Engineer: The target is a DUF4258 domain-containing protein from Sulfolobaceae, and the site mixes exposed hydrophobic side chains with amides and charges of both signs. How does a nanobody cover the greasy parts without stranding the polar ones?

Target sequence: MEVIDVIMNVIVYGSSYLVDRLGFKIRAENADDPLTINFFEKTKADILTEGVSMGRTSHYLKENENAYWIYTVRDNKEELYYINFKAKTAILYILE

Starting nanobody: EVQLVESGGGLVQAGGSLRLSCVASGIDVDDYSLAWYRQPPGNERDWVATIVGSKTQYADSVKGRFTVSRDNAKNTLYLQMNSLEPEDTATYYCWDHINNIWGQGTLVTVSS

Predicted starting complex, target first:
Amino acid sequence: MEVIDVIMNVIVYGSSYLVDRLGFKIRAENADDPLTINFFEKTKADILTEGVSMGRTSHYLKENENAYWIYTVRDNKEELYYINFKAKTAILYILE
Amino acid sequence: EVQLVESGGGLVQAGGSLRLSCVASGIDVDDYSLAWYRQPPGNERDWVATIVGSKTQYADSVKGRFTVSRDNAKNTLYLQMNSLEPEDTATYYCWDHINNIWGQGTLVTVSS
């Protein structure tokens, strides 16, 4: 399965695709403290500036051969993913 | 099995520097979100720094003085601590966020 296909499915179906279909270990966090919000916004800016658009509300950015960032809007929430395909792990930050 | 082992702690005078190491096994440090916490004597663990991919975050109390980094060849996470203050005295732990695994800790004592 191509990495881009996985990214598209995450954008369409959310984090459940990674866990339920691909068996990833995932940690989800709300970005509700000032430091995490600042991290979220800076990382989002990098993705929007340097990343690849996947439609109106979604972008991804390759970190390295094994890892990608995804920024998307889902269910009126901003979502930021860091996905490592070698480790089969992900972190999801949610900003409401 | 995931294990994290910290080292590099010791006694240092205020204004000094130390580099802590966290050697990992069972995970690759480049592939995981890892963090440093510290526990001052008689207090709870406080967050110090986190690394996710190439991105780093620091607690305000250490920003500008501490730097987290990785060495993939040695599978090691580092904490470079400069301009140490007596308030930095604590046991320092590394933490694997995804597996919720802690190291055993390394003691740093900063004398005035």

Analyst: Every structure and effect here is predicted, with no binding measurements behind it. Numbering is sequential along each chain, with no antibody scheme.

Engineer: The first candidate is D31→R, in the binder's CDR1. True or false: binding changes very little.

Analyst: False; predicted binding deteriorates. D31 hydrogen-bonds to target N84 and forms a salt bridge with target K86. Arginine yields no reliable pose, perhaps because it brings a long, positive side chain near that lysine.

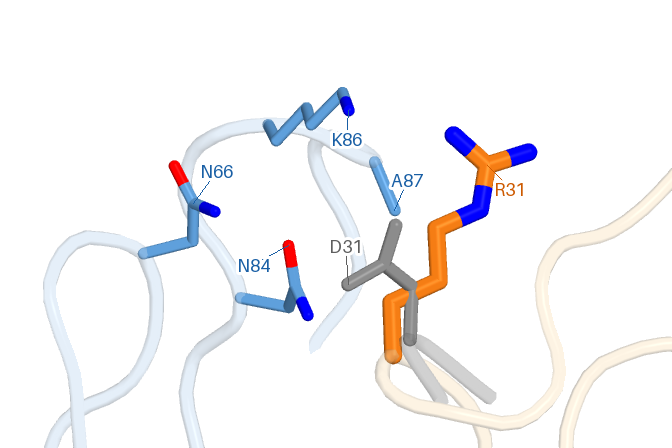
D31→R near target N84 and K86, with the old side chain gray, the new one orange and target residues blue. In every panel, a dashed line is a polar contact in that particular model; the text goes by what most predictions agree on, which may be fewer bonds.

Engineer: Does D31→N together with S54→K, in CDR2, gain affinity?

Analyst: Yes, predicted affinity improves. N31 gives up the salt bridge but hydrogen-bonds to target N64, rests against A67 and bonds to N84 through its backbone. K54 keeps serine's backbone bond to target E63, trading the side-chain bond for packing. Binder H97 loses touch with target R27. Neither swap can take sole credit, and this pair becomes the parent.

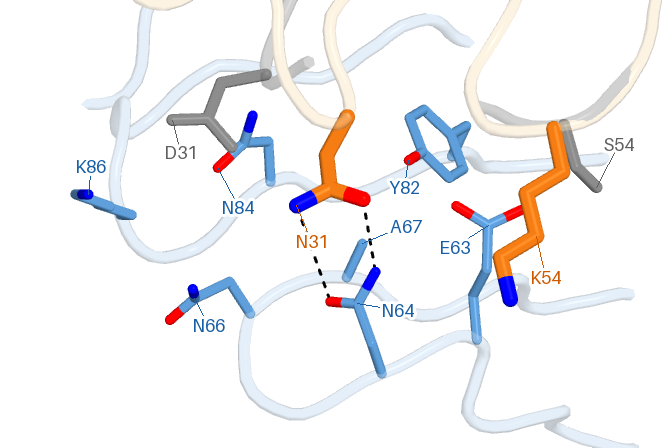
D31→N and S54→K with target E63, N64, A67 and N84.

Engineer: Give me a call on G53→Y in CDR2: keep, cut or indifferent?

Analyst: Cut; predicted binding worsens sharply. G53 only grazes target E63 and Y82, and with tyrosine the complex cannot be placed confidently. The loop may lack room for a ring, or need glycine's backbone flexibility.

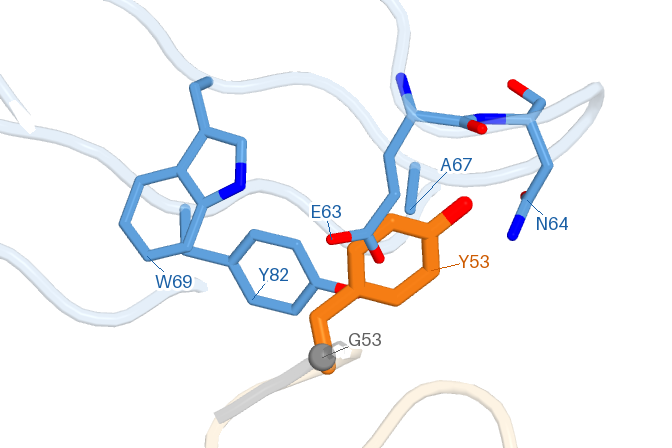
G53→Y laid onto the parent's pose, near target E63, W69 and Y82.

Engineer: Rate H97→R, in CDR3, as positive, negative or null for affinity.

Analyst: Positive, by prediction. Histidine hydrogen-bonds to target E29 and lies against I91. Arginine makes a salt bridge with E29, a hydrogen bond to Y93 and a backbone bond to R27. Its reach and charge probably suit that acid, outweighing a lost bond from binder Q57 to the target's L35 backbone. R97 joins the parent.

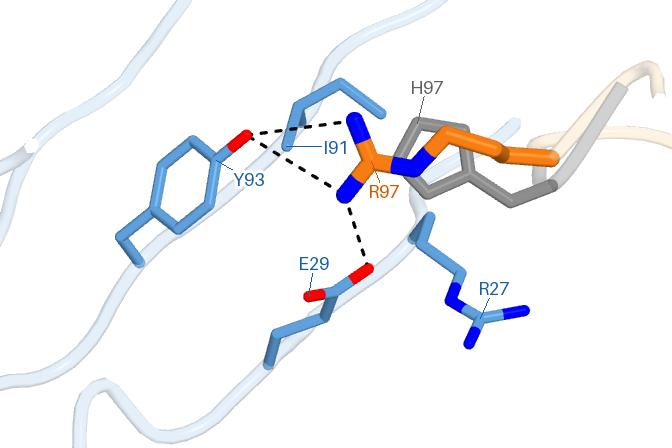
H97→R among target R27, E29, I91 and Y93.

Engineer: True or false: N31→V makes little difference.

Analyst: False; modelled binding falls steeply. Valine keeps the backbone bond to target N84 and packs there, while binder Y32 picks up target T89. But the N64 hydrogen bond and A67 contact vanish, suggesting that this spot needs a polar tip.

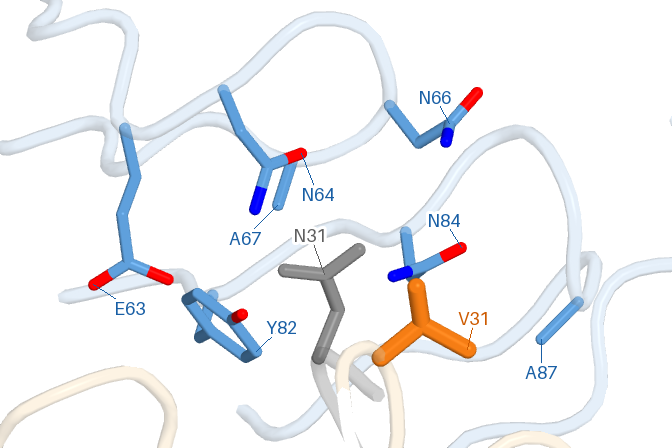
N31→V beside target N64, A67 and N84.

Engineer: Next door, is Y32→L a gain in affinity?

Analyst: No, it reduces predicted affinity. Tyrosine rests on target A87, whereas leucine merely brushes N84, A87 and T89. The shorter side chain may not span the gap.

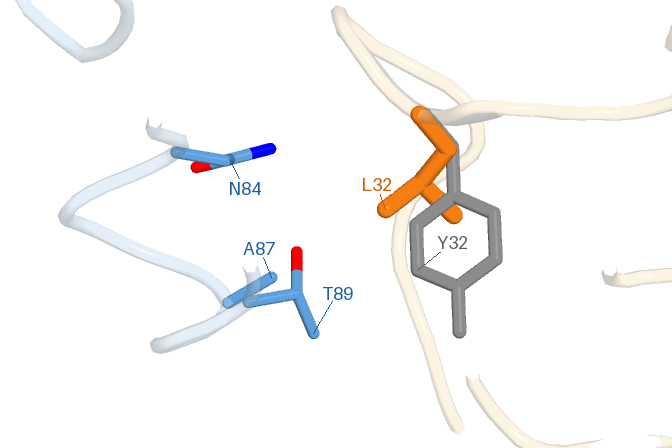
Y32→L facing target N84, A87 and T89.

Engineer: And your call on Y32→I?

Analyst: Cut; binding is predicted to worsen. Isoleucine loses target A87 and finds no lasting contact. Binder N31 also shifts from target N64 and A67 toward N84, so the tyrosine may help position its neighbor.

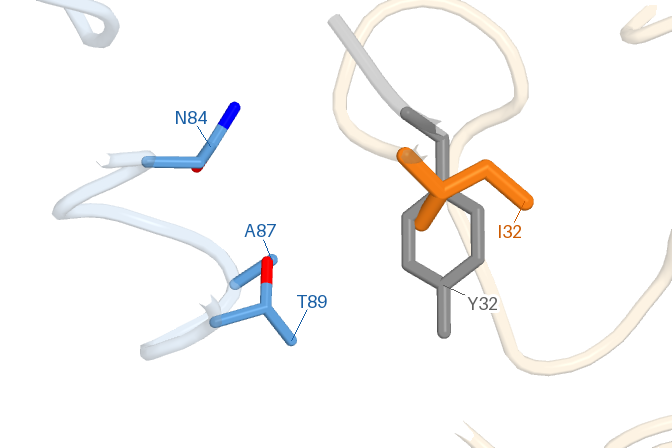
Y32→I with target N84, A87 and T89.

Engineer: How do you rate Q57→I, in CDR2?

Analyst: Most likely positive, the prediction says. Glutamine lies against target F39; isoleucine covers both F39 and L35, and binder framework residue D60 now meets L35 too. A branched hydrocarbon plausibly fits this hydrophobic helix face better than an amide. The parent takes on I57.

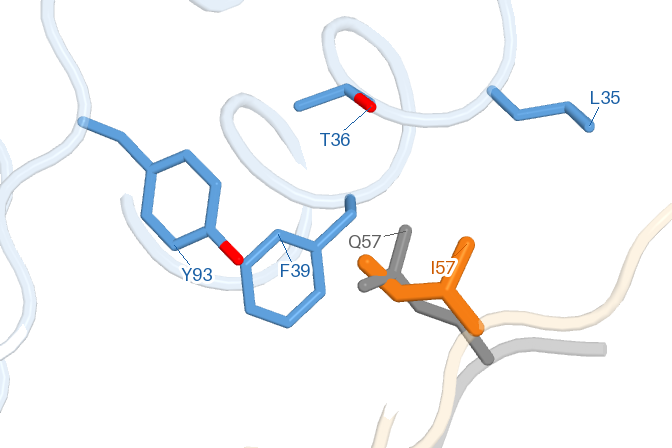
Q57→I beside target L35 and F39.

Engineer: True or false: in this new parent, N31→V hardly matters.

Analyst: False; computed binding again drops heavily. N31 here hydrogen-bonds to target N64 and Y82 and touches A67. Valine replaces those contacts with packing on N84 and A87, keeping the backbone bond, and binder I57 slips off target L35. Packing seems a poor substitute for the amide's bonds.

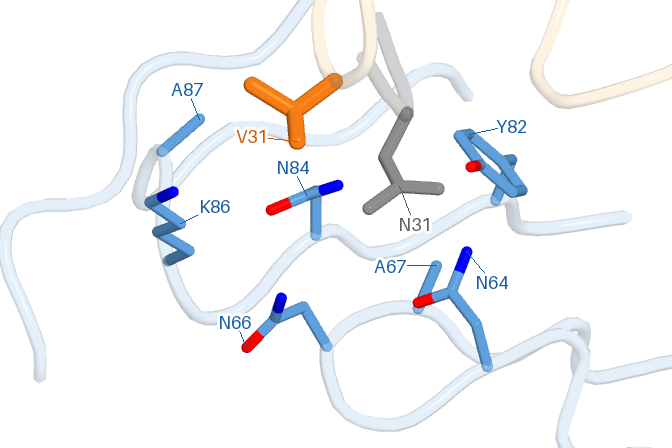
N31→V among target N64, Y82, N84 and A87.

Engineer: Does going back with K54→S raise affinity?

Analyst: No, predicted affinity is about unchanged. Lysine leans on target E63, while serine hydrogen-bonds to it through backbone and side chain. K54 stays, though this suggests that D31→N drove the earlier paired gain.

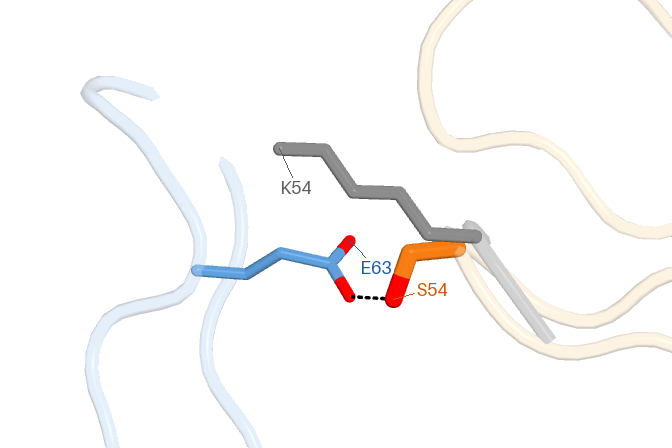
K54→S next to target E63.

Engineer: Keep, cut or indifferent on K54→H?

Analyst: Indifferent; modelled binding is flat. Histidine packs against target E63 as lysine does and adds serine's hydrogen bonds, to no net benefit. Perhaps water competes well for that acid. The parent stands.

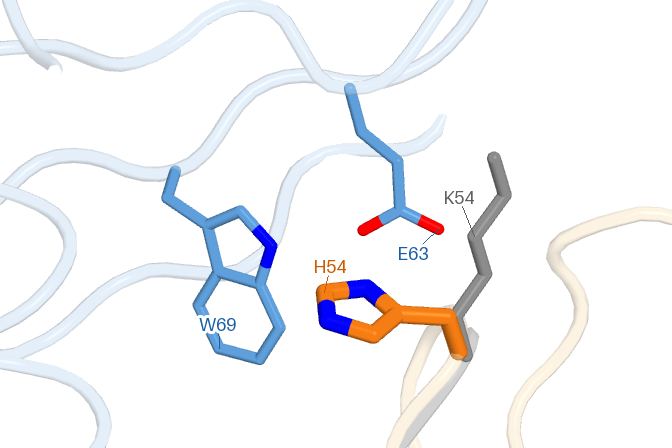
K54→H with target E63 and W69.

Engineer: Rate Y32→K combined with R97→K.

Analyst: Strongly negative, as predicted, with no trustworthy pose. In the parent, Y32 only skims target Y82, N84 and T89, while R97 engages E29 and Y93 despite lying against the like-charged R27. Lysine may not reproduce arginine's bonding geometry, but either swap could be responsible.

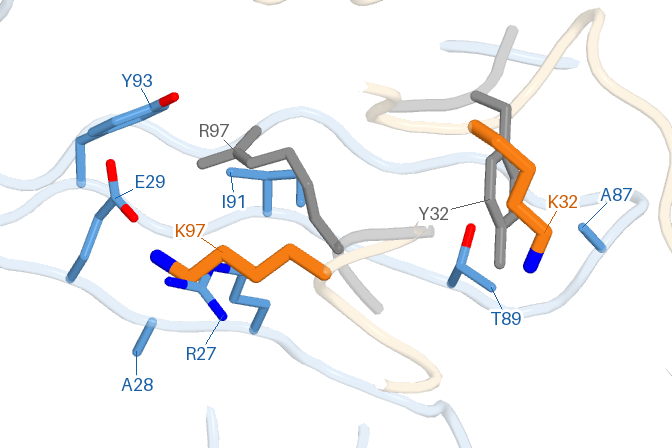
R97→K and Y32→K laid onto the parent's pose, near target R27, E29, T89 and Y93.

Engineer: True or false: Y58→R, in CDR2, changes binding very little.

Analyst: True, according to the prediction. Either side chain scarcely reaches target L35, so there is probably little to gain or lose. The parent keeps Y58.

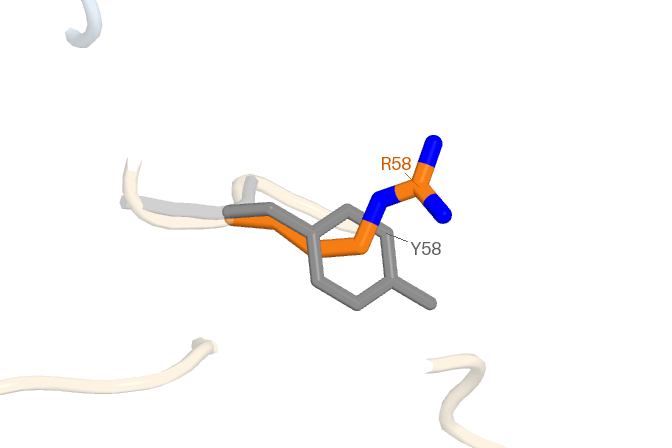
Y58→R, with no target residue near enough to draw.

Engineer: Is Y32→F with G53→N a gain in affinity?

Analyst: No, predicted affinity is much lower, and no dependable pose emerges. Both original residues touch the target only lightly, so their contacts don't explain it. A need for glycine at 53 would fit the G53→Y result, but the lost hydroxyl at 32 could also matter.

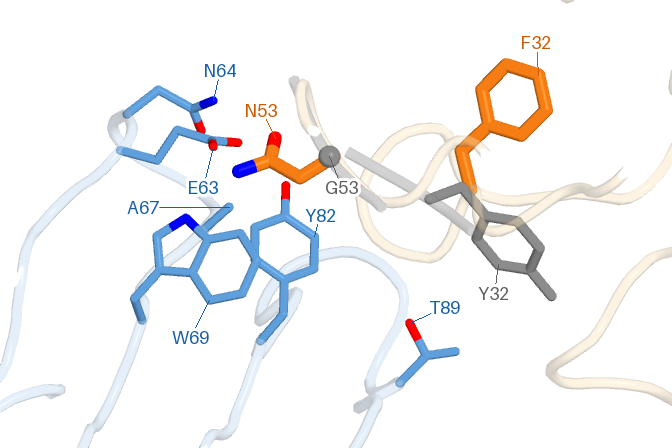
G53→N and Y32→F laid onto the parent's pose, near target E63, Y82 and T89.

Engineer: What is your call on I57→Y plus I98→V, in CDR3?

Analyst: Cut; expected binding is far worse, and the placement is uncertain. In the parent, I57 covers target L35 and F39, and I98 sits against K25, T89 and I91. Tyrosine might crowd the helix or valine leave a gap over the strands; the pair cannot tell us which.

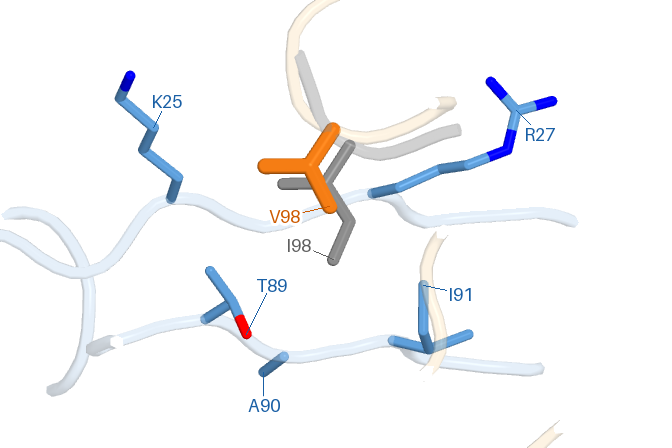
I98→V laid onto the parent's pose, near target K25, T89 and I91.

Engineer: Positive, negative or null for N31→H?

Analyst: Negative in the prediction. Histidine keeps the bonds to target N64 and N84, adds one to E63 and packs more widely. Yet the Y82 hydrogen bond goes, and binder I57 leaves target L35. The larger ring may nudge the binder out of its fit.

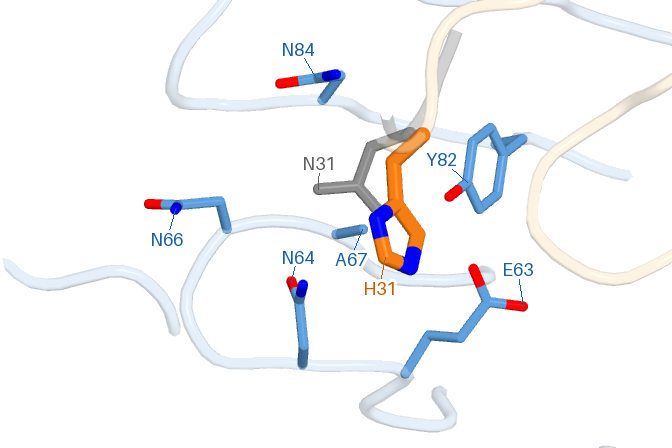
N31→H among target E63, N64, Y82 and N84.

Engineer: Which design comes out best overall?

Analyst: The one carrying D31→N, S54→K, H97→R and Q57→I. Its predicted binding is far better than the start's, and its modelled interface is confident.

Final nanobody: EVQLVESGGGLVQAGGSLRLSCVASGIDVDNYSLAWYRQPPGNERDWVATIVGKKTIYADSVKGRFTVSRDNAKNTLYLQMNSLEPEDTATYYCWDRINNIWGQGTLVTVSS

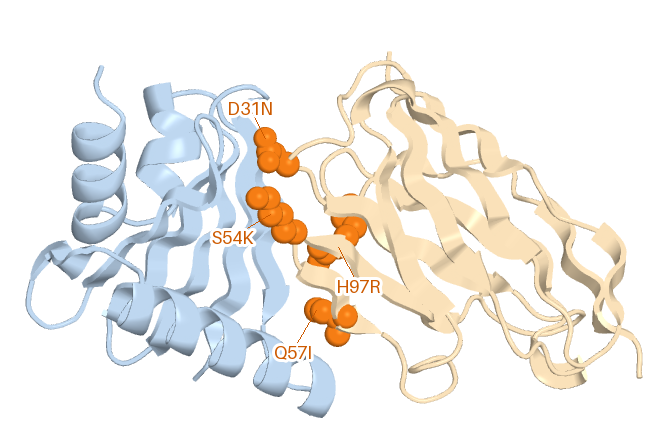
The final complex, with the target pale blue, the binder pale orange and side chains that differ from the start as orange spheres.

Engineer: So what does this target want from a binder?

Analyst: The predictions favor a compact, neutral amide at binder 31 for target N64 and Y82, arginine at 97 for E29 and Y93, and a branched hydrophobe at 57 for L35 and F39.

Other binder contacts support these, though none is tested alone. W47 and D60 meet target L35, V52 covers F39, W69 and Y82, and S33 and I98 rest on I91. D28 pairs with target K86, K55 with D46, and N99 bonds to K25.

Binder positions 54 and 58 tolerate the swaps tried. The predictions favor retaining Y32 and G53 despite their light contacts, and avoiding valine or larger side chains at 31, aliphatic replacements at 32 and bulk at 53.